# Side-chain changes in a nanobody designed against a Sphaerobacter protein

A phenylalanine projecting from a helix marked the site on the target, the alkyl hydroperoxide reductase/thiol specific antioxidant/Mal allergen protein of Sphaerobacter. The site also took in a tryptophan on that helix, a loop arginine and nearby strands. The binder was a 120-residue nanobody, numbered sequentially rather than by an antibody scheme. All structures and binding effects described here were predicted, and none was measured.

Target sequence: MTTTDTKRHAIPGRGDQIDYFTATGSDGETIRTRDYYMRRNLALVFSHGPDCAACRDLLRGLARQYAAARAEDGQVIAVVAGEPAAAEALRHDLDLPFPVVADADLAVHARFGLVEDGAPLAAIFVTDRYGTIYDASVADATHQMMAPEEVPGWLEFVACEC

Starting nanobody: QVQLQESGGGLVQPGGSLRLSCAASGSLLESSVFGWYRQDPGKGRELVALINQKSKTKYAGSVKGRFTISRDNAKNTVYLEMSSLKPEDTAVYYCNAETRDPRNRFETFWGQGTQVTVSS

Predicted starting complex, target first:
Amino acid sequence: MTTTDTKRHAIPGRGDQIDYFTATGSDGETIRTRDYYMRRNLALVFSHGPDCAACRDLLRGLARQYAAARAEDGQVIAVVAGEPAAAEALRHDLDLPFPVVADADLAVHARFGLVEDGAPLAAIFVTDRYGTIYDASVADATHQMMAPEEVPGWLEFVACEC
Amino acid sequence: QVQLQESGGGLVQPGGSLRLSCAASGSLLESSVFGWYRQDPGKGRELVALINQKSKTKYAGSVKGRFTISRDNAKNTVYLEMSSLKPEDTAVYYCNAETRDPRNRFETFWGQGTQVTVSS
């Protein structure tokens, strides 16, 4: 009888290690989040489907902040709840400069506890280069969450000069 | 190994001020991220403030503009200056240190806590 495993699908928070994953990007390239271990601080961005207006605004904001995020040795990776073709159309429509994962079956969302009643939740996780979460922001019912303008400051905060 | 000891808690009236101190000892202190957390009975610890090795800071929204975290590396001490205190700031406050050992393992160290009570 397992004694403590019933809670492993909770949304991870500060101090937890991200669940590294490999997925196909919307452009067909392989995305391995483990490739950033010891290399880049990460902002992992989980979105609702590609037609969510608030998520599109969030992603546009992150595109505007991407140069600043990269200046802090950060990387942004978006996980979009949708089919590859829709996710790639979104990437092109918004001119997103960062990798986009299509999560049509919500498998990646689910690994991060971001499925509620069969529907995806939106969230941002900021990690250091070792995958330790320093901030986790989950959208509420009104889509309130970390603003994209805050992401570079968090990536600067977690940058280790060691 | 990092050891942390908080002090400075107490009873204060609403609108008052308090300064918490966290004396740190051990290895890797200059490269550590320090923080203050607080906890009500029966709840998880809530982040209050963080300060990294370059003295950059982050604050919980509920304390922004009222609390200031700082560090004095010469004394190996981390401070939390609390002003405009409210009854909802009542909690046990814990000092925290986060380090990576030479093998890149994330390690977390906690103090024993100090009680802050805001009441008339």

In the starting model, binder Val33 of CDR1 and Leu50, Asn52 and Lys58 of CDR2 surrounded target Phe157. Binder Lys56, Glu98 and Arg100 formed salt bridges with target Glu156, Arg14 and Asp128, respectively, and CDR3 lay over target Tyr130 and Thr132.

(1) Changing valine 33 to glutamate and arginine 100 to serine made the nanobody far less likely to bind, by the model, and left no reliable pose. Val33 had touched target Phe157, while Arg100 had engaged target Asp128, Tyr130 and Thr132. A charge beside the aromatic ring, the missing salt bridge, or both could have been responsible.

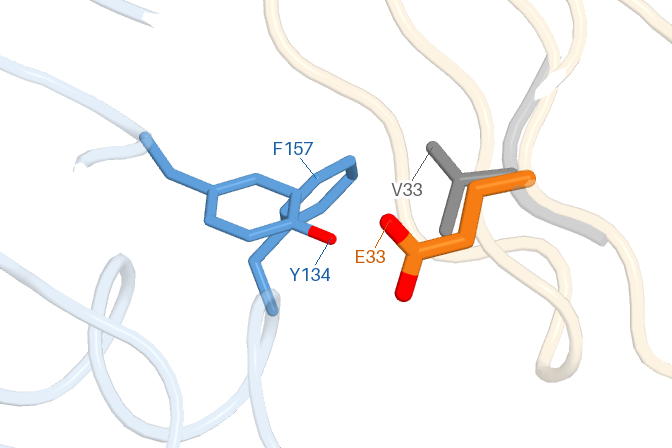
Valine 33 to glutamate, overlaid on the earlier pose near target Tyr134 and Phe157, with the old side chain gray, the new one orange and target residues blue. Each close-up shows one of several predicted models, with close polar atoms joined by dashes; the description keeps to bonds found in a majority of the models.

(2) With lysine 58 changed to glutamate and arginine 100 to glycine, the modelled interface deteriorated sharply. The binder could not be placed with confidence. Lys58 had rested on target Trp154 and Phe157, probably through its hydrocarbon stem, and glycine could not replace the arginine's bridge to target Asp128. The two effects were not separable.

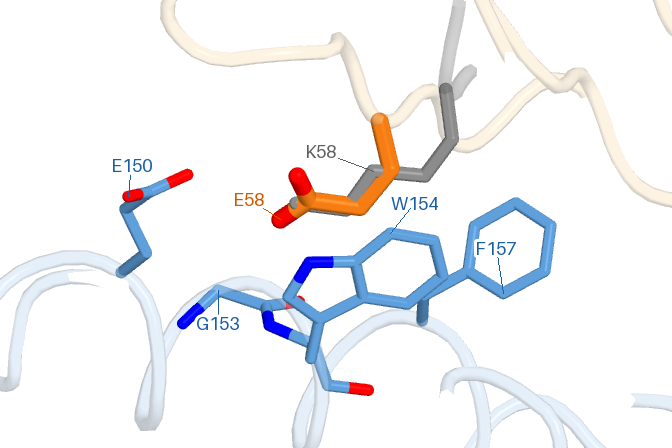
Lysine 58 to glutamate, with target Glu150, Trp154 and Phe157.

(3) A variant combining leucine 50 to isoleucine with asparagine 52 to aspartate was much less likely to bind, by the model, and its pose was uncertain. Leu50 had fitted against target Arg14, Trp154 and Phe157, and Asn52 had hydrogen-bonded to the Phe157 backbone. Either altered branching or loss of the amide donor may have spoiled this fit.

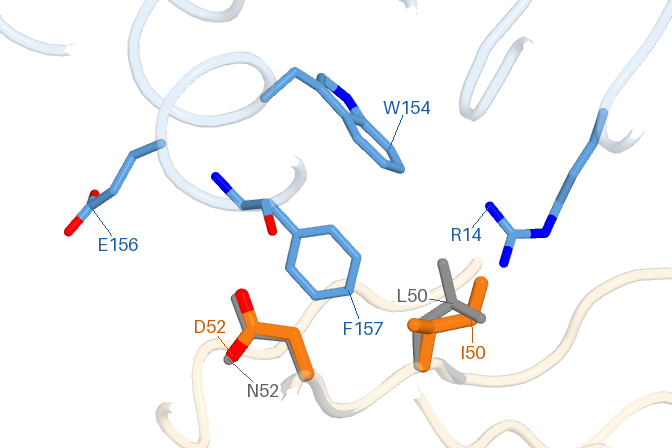
Leucine 50 to isoleucine and asparagine 52 to aspartate, overlaid on the earlier pose, with target Arg14, Trp154 and Phe157.

(4) Lysine 58 to alanine, made alone, caused the modelled interface to deteriorate greatly. No dependable pose remained, suggesting that a methyl group was too short to cover target Trp154 and Phe157 as lysine had.

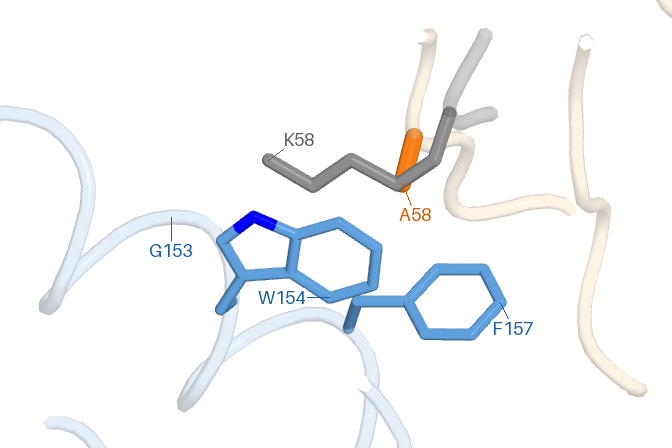
Lysine 58 to alanine, with target Gly153, Trp154 and Phe157.

(5) Changing lysine 54 to tyrosine in CDR2 made binding less likely, by the model. The lysine had no steady partner, whereas the ring reached target Glu161, and binder Arg100 moved its hydrogen bond from target Thr132 to Tyr134. These contacts did not readily explain the decline.

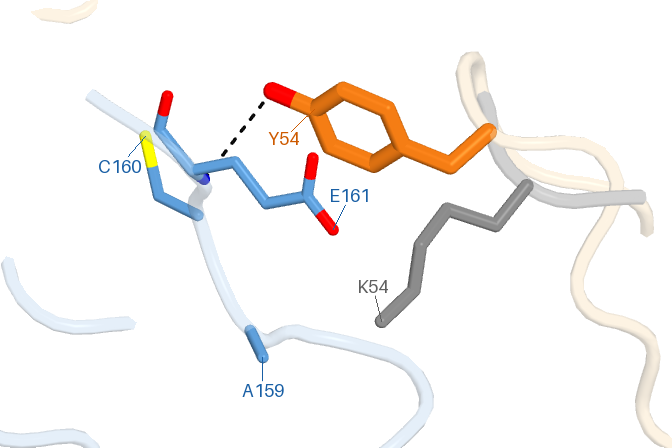
Lysine 54 to tyrosine, with target Ala159, Cys160 and Glu161.

(6) When lysine 56 to arginine was paired with lysine 58 to serine, the modelled interface deteriorated severely, leaving no trustworthy pose. Arginine kept the charge that had paired with target Glu156, but serine was small and polar. The alanine result cast suspicion on position 58, although neither change was isolated.

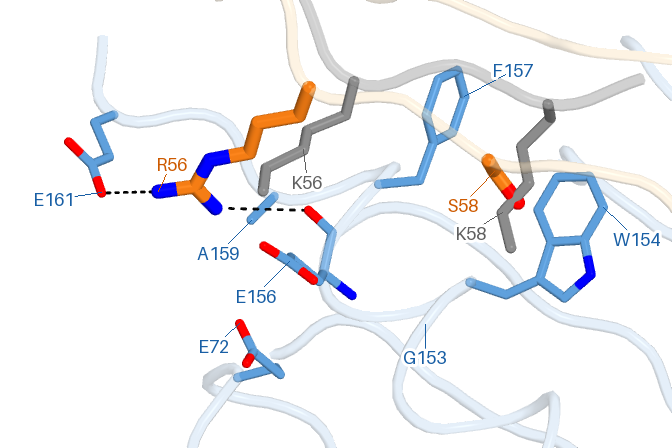
Lysine 56 to arginine and lysine 58 to serine, with target Trp154, Glu156 and Phe157.

(7) Isoleucine 51 to proline left the nanobody far less likely to bind, by the model, and without a settled pose. Ile51 had only grazed target Phe157, so proline probably acted by distorting the backbone between binder Leu50 and Asn52. The starting sequence remained the best design so far.

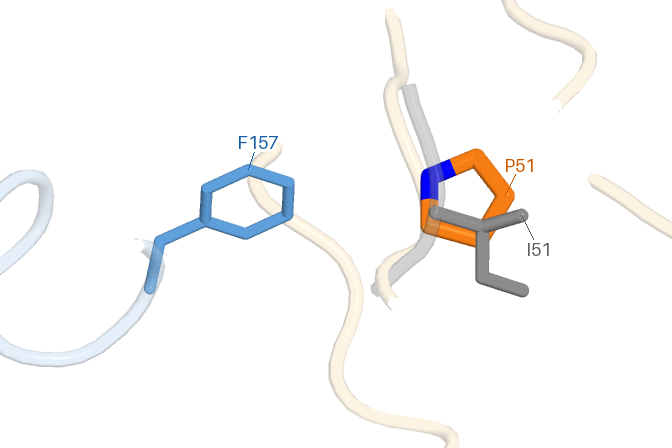
Isoleucine 51 to proline, with target Phe157.

(8) With serine 32 changed to isoleucine and asparagine 104 to histidine, the modelled interface improved, and both changes were kept. Position 32 had no steady target contact before or after. His104 stayed against target Tyr130 but lacked the asparagine's hydrogen bond to it. Contact between rings may have helped, as may an indirect effect on CDR1, so neither change could take the credit.

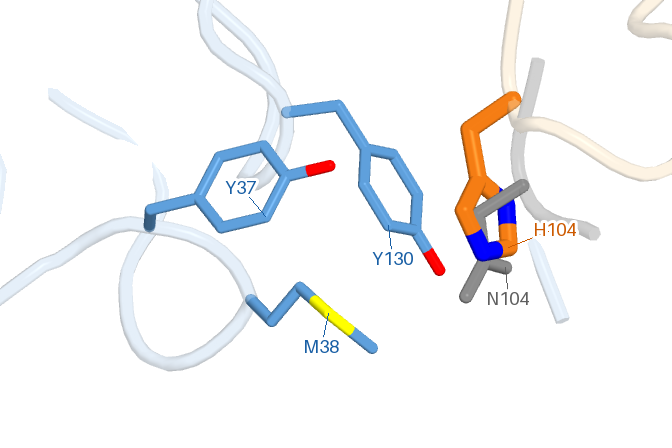
Asparagine 104 to histidine, with target Tyr37, Met38 and Tyr130.

(9) Phenylalanine 106 to proline gave a variant less likely to bind, by the model, than the best design so far. The ring had covered target Gly15 and Thr132, whereas proline merely brushed Thr132. Binder Tyr37 gained contact with target Arg14, but binder His104 left target Tyr130, consistent with a disturbed CDR3.

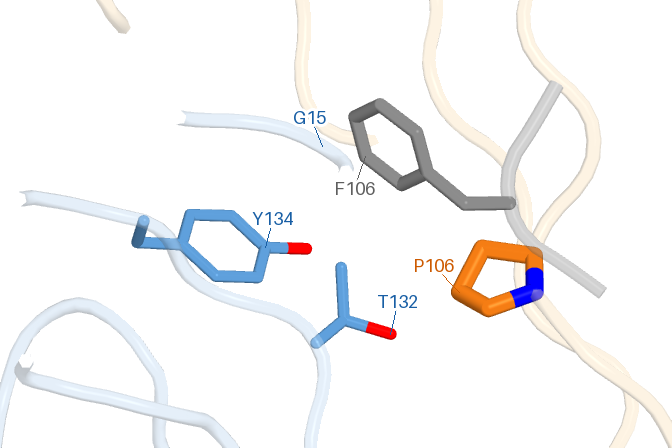
Phenylalanine 106 to proline, with target Gly15, Thr132 and Tyr134.

(10) Changing lysine 58 to isoleucine made binding more likely, by the model, and gave the best design so far. Isoleucine met the same target rings, Trp154 and Phe157, and presumably suited them by offering bulk without charge. In CDR3, the His104 backbone gained a hydrogen bond to target Thr132, while Phe106 reached target Arg14 and formed a main-chain hydrogen bond with target Gly15.

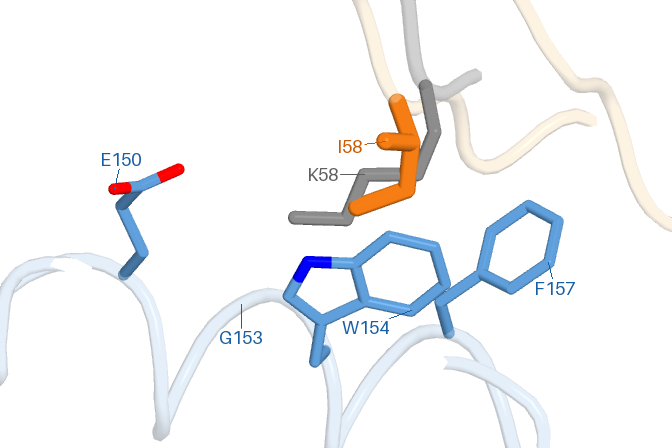
Lysine 58 to isoleucine, with target Gly153, Trp154 and Phe157.

(11) On changing leucine 50 to tyrosine, the modelled interface deteriorated greatly. Tyrosine kept contact with target Arg14, Trp154 and Phe157 and added a hydrogen bond to Arg14, but the bond between binder Phe106 and target Gly15 disappeared. The larger ring may have crowded the site.

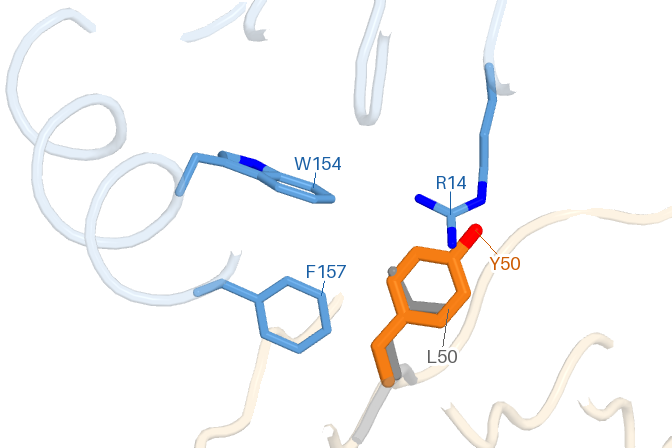
Leucine 50 to tyrosine, with target Arg14, Trp154 and Phe157.

(12) Leucine 50 to aspartate made the nanobody less likely to bind, by the model. Aspartate formed a salt bridge with target Arg14 and still touched Phe157, but no longer reached Trp154. The charge pair apparently repaid only part of the lost hydrophobic contact.

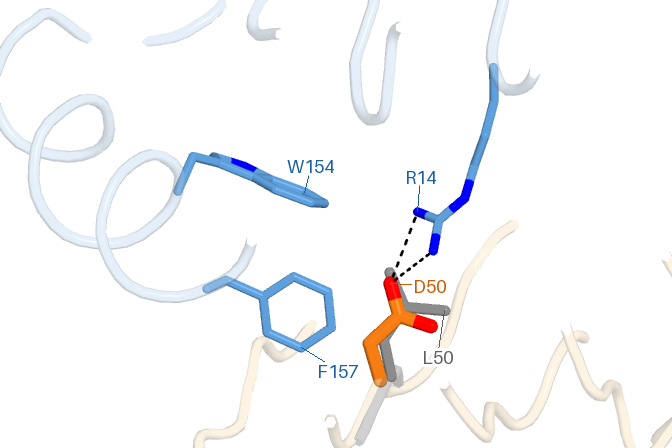
Leucine 50 to aspartate, with target Arg14, Trp154 and Phe157.

(13) The variant carrying leucine 50 to arginine was far less likely to bind, by the model, and yielded no credible pose. A long cation was probably both too large for the space and repelled by target Arg14. Leucine was retained.

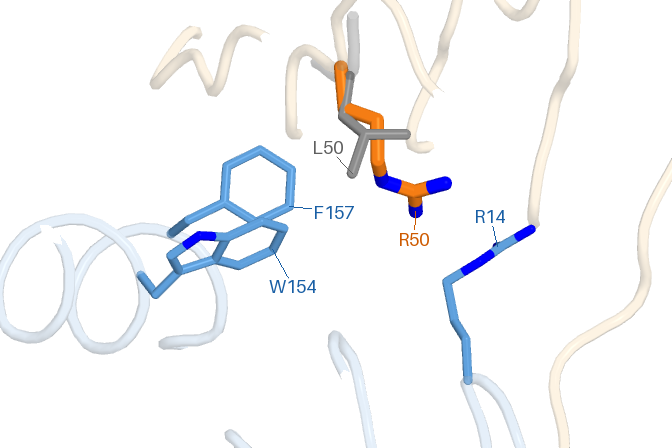
Leucine 50 to arginine, with target Arg14, Trp154 and Phe157.

(14) After the change of isoleucine 58 to valine, the modelled interface deteriorated sharply. Valine still touched target Trp154 and Phe157, yet binder Phe106 lost its backbone bond to target Gly15. So large an effect from one carbon suggested that the fit here helped to seat CDR3.

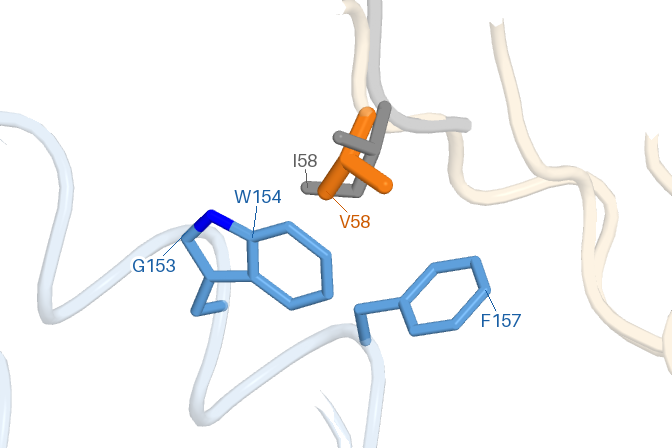
Isoleucine 58 to valine, with target Gly153, Trp154 and Phe157.

(15) Phenylalanine 106 to leucine improved the modelled interface and was carried forward. Leucine preserved the contacts with target Arg14, Gly15, Thr132 and Tyr134, including the backbone bond to Gly15, and binder Gln53 newly met target Cys162. An aromatic ring seemed unnecessary here, and the smaller hydrophobic group may have settled more easily.

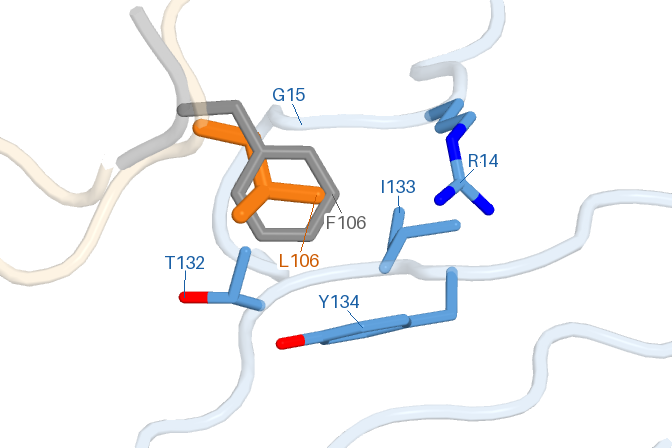
Phenylalanine 106 to leucine, with target Arg14, Gly15, Thr132 and Tyr134.

(16) With threonine 99 changed to glutamate, binding became less likely, by the model. Neither residue held a steady target contact, but binder Gln53 parted from target Cys162 and binder Arg105 from target Gln17. The effect was presumably indirect, perhaps through the shape of CDR3.

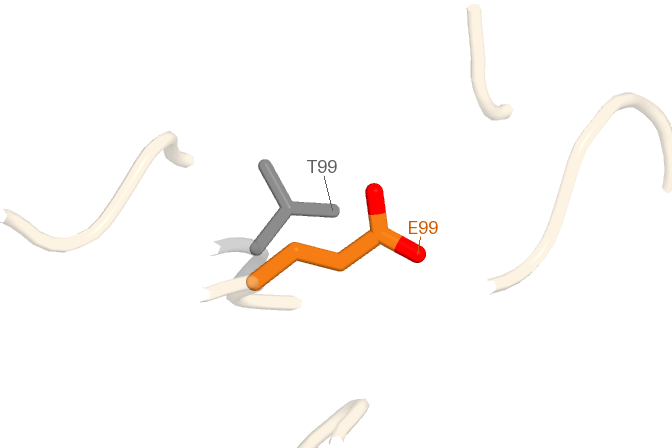
Threonine 99 to glutamate, with no target residue near enough to be drawn.

(17) Arginine 105 to alanine, together with leucine 106 to phenylalanine, caused the modelled interface to deteriorate severely. Alanine gave up the contact with target Gln17, as did the backbone of binder Arg103. Phe106 lacked the contact with target Tyr134 and the hydrogen bond to Gly15. Binder Gln53 and Arg100 also left target Cys162 and Tyr130, respectively, although binder Lys54 reached target Glu161. Reversing the change of variant 15 probably explained part of the decline, and the share due to Ala105 was not isolated.

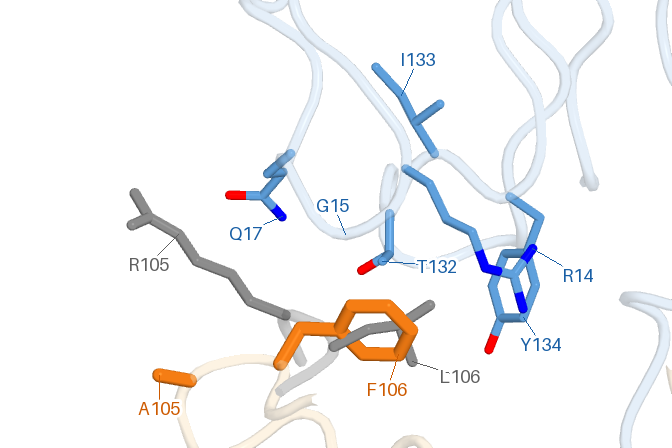
Arginine 105 to alanine and leucine 106 to phenylalanine, with target Gly15, Gln17, Thr132 and Tyr134.

(18) Isoleucine 58 to proline made the nanobody much less likely to bind, by the model. Proline remained against target Trp154 and Phe157, and binder Tyr37 gained a hydrogen bond to target Arg14. However, binder Leu47 withdrew from target Trp154, binder Glu98 lost its close packing with target Arg14, and binder Arg103 lost its bond to target Gln17. The short, rigid residue may have shifted the wider interface.

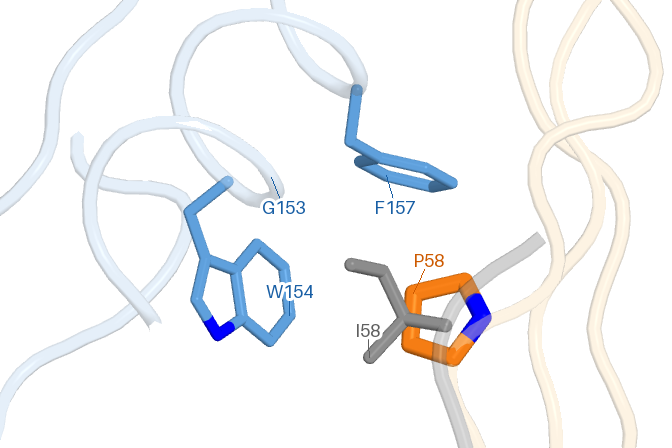
Isoleucine 58 to proline, with target Gly153, Trp154 and Phe157.

The best design overall was variant 15, which combined serine 32 to isoleucine, lysine 58 to isoleucine, asparagine 104 to histidine and phenylalanine 106 to leucine. By the model, it was far more likely to bind than the starting nanobody, and its interface was predicted with confidence.

Final nanobody: QVQLQESGGGLVQPGGSLRLSCAASGSLLESIVFGWYRQDPGKGRELVALINQKSKTIYAGSVKGRFTISRDNAKNTVYLEMSSLKPEDTAVYYCNAETRDPRHRLETFWGQGTQVTVSS

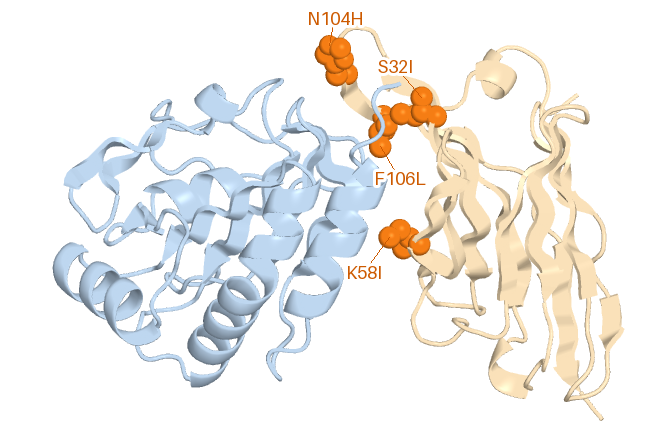
The whole final complex, with the target pale blue, the binder pale orange and side chains differing from the start as orange spheres.

The predictions favored closely sized aliphatic side chains over target Trp154 and Phe157, namely leucine at binder position 50 and isoleucine at 58, flanked by Val33 and Leu47. They also favored leucine at 106, where the backbone bonded to target Gly15, and His104 against target Tyr130 when accompanied by Ile32. The preferred design kept salt bridges from binder Lys56, Glu98 and Arg100 to target Glu156, Arg14 and Asp128, along with binder Asn52 at the target Phe157 backbone and binder Arg105 at target Gln17, although none of these was tested alone. The predictions disfavored short side chains at 58, charge or aromatic bulk at 50, tyrosine at 54, glutamate at 99, and proline at 51, 58 or 106. At position 50, a snug nonpolar fit was preferred even to a new hydrogen bond or salt bridge.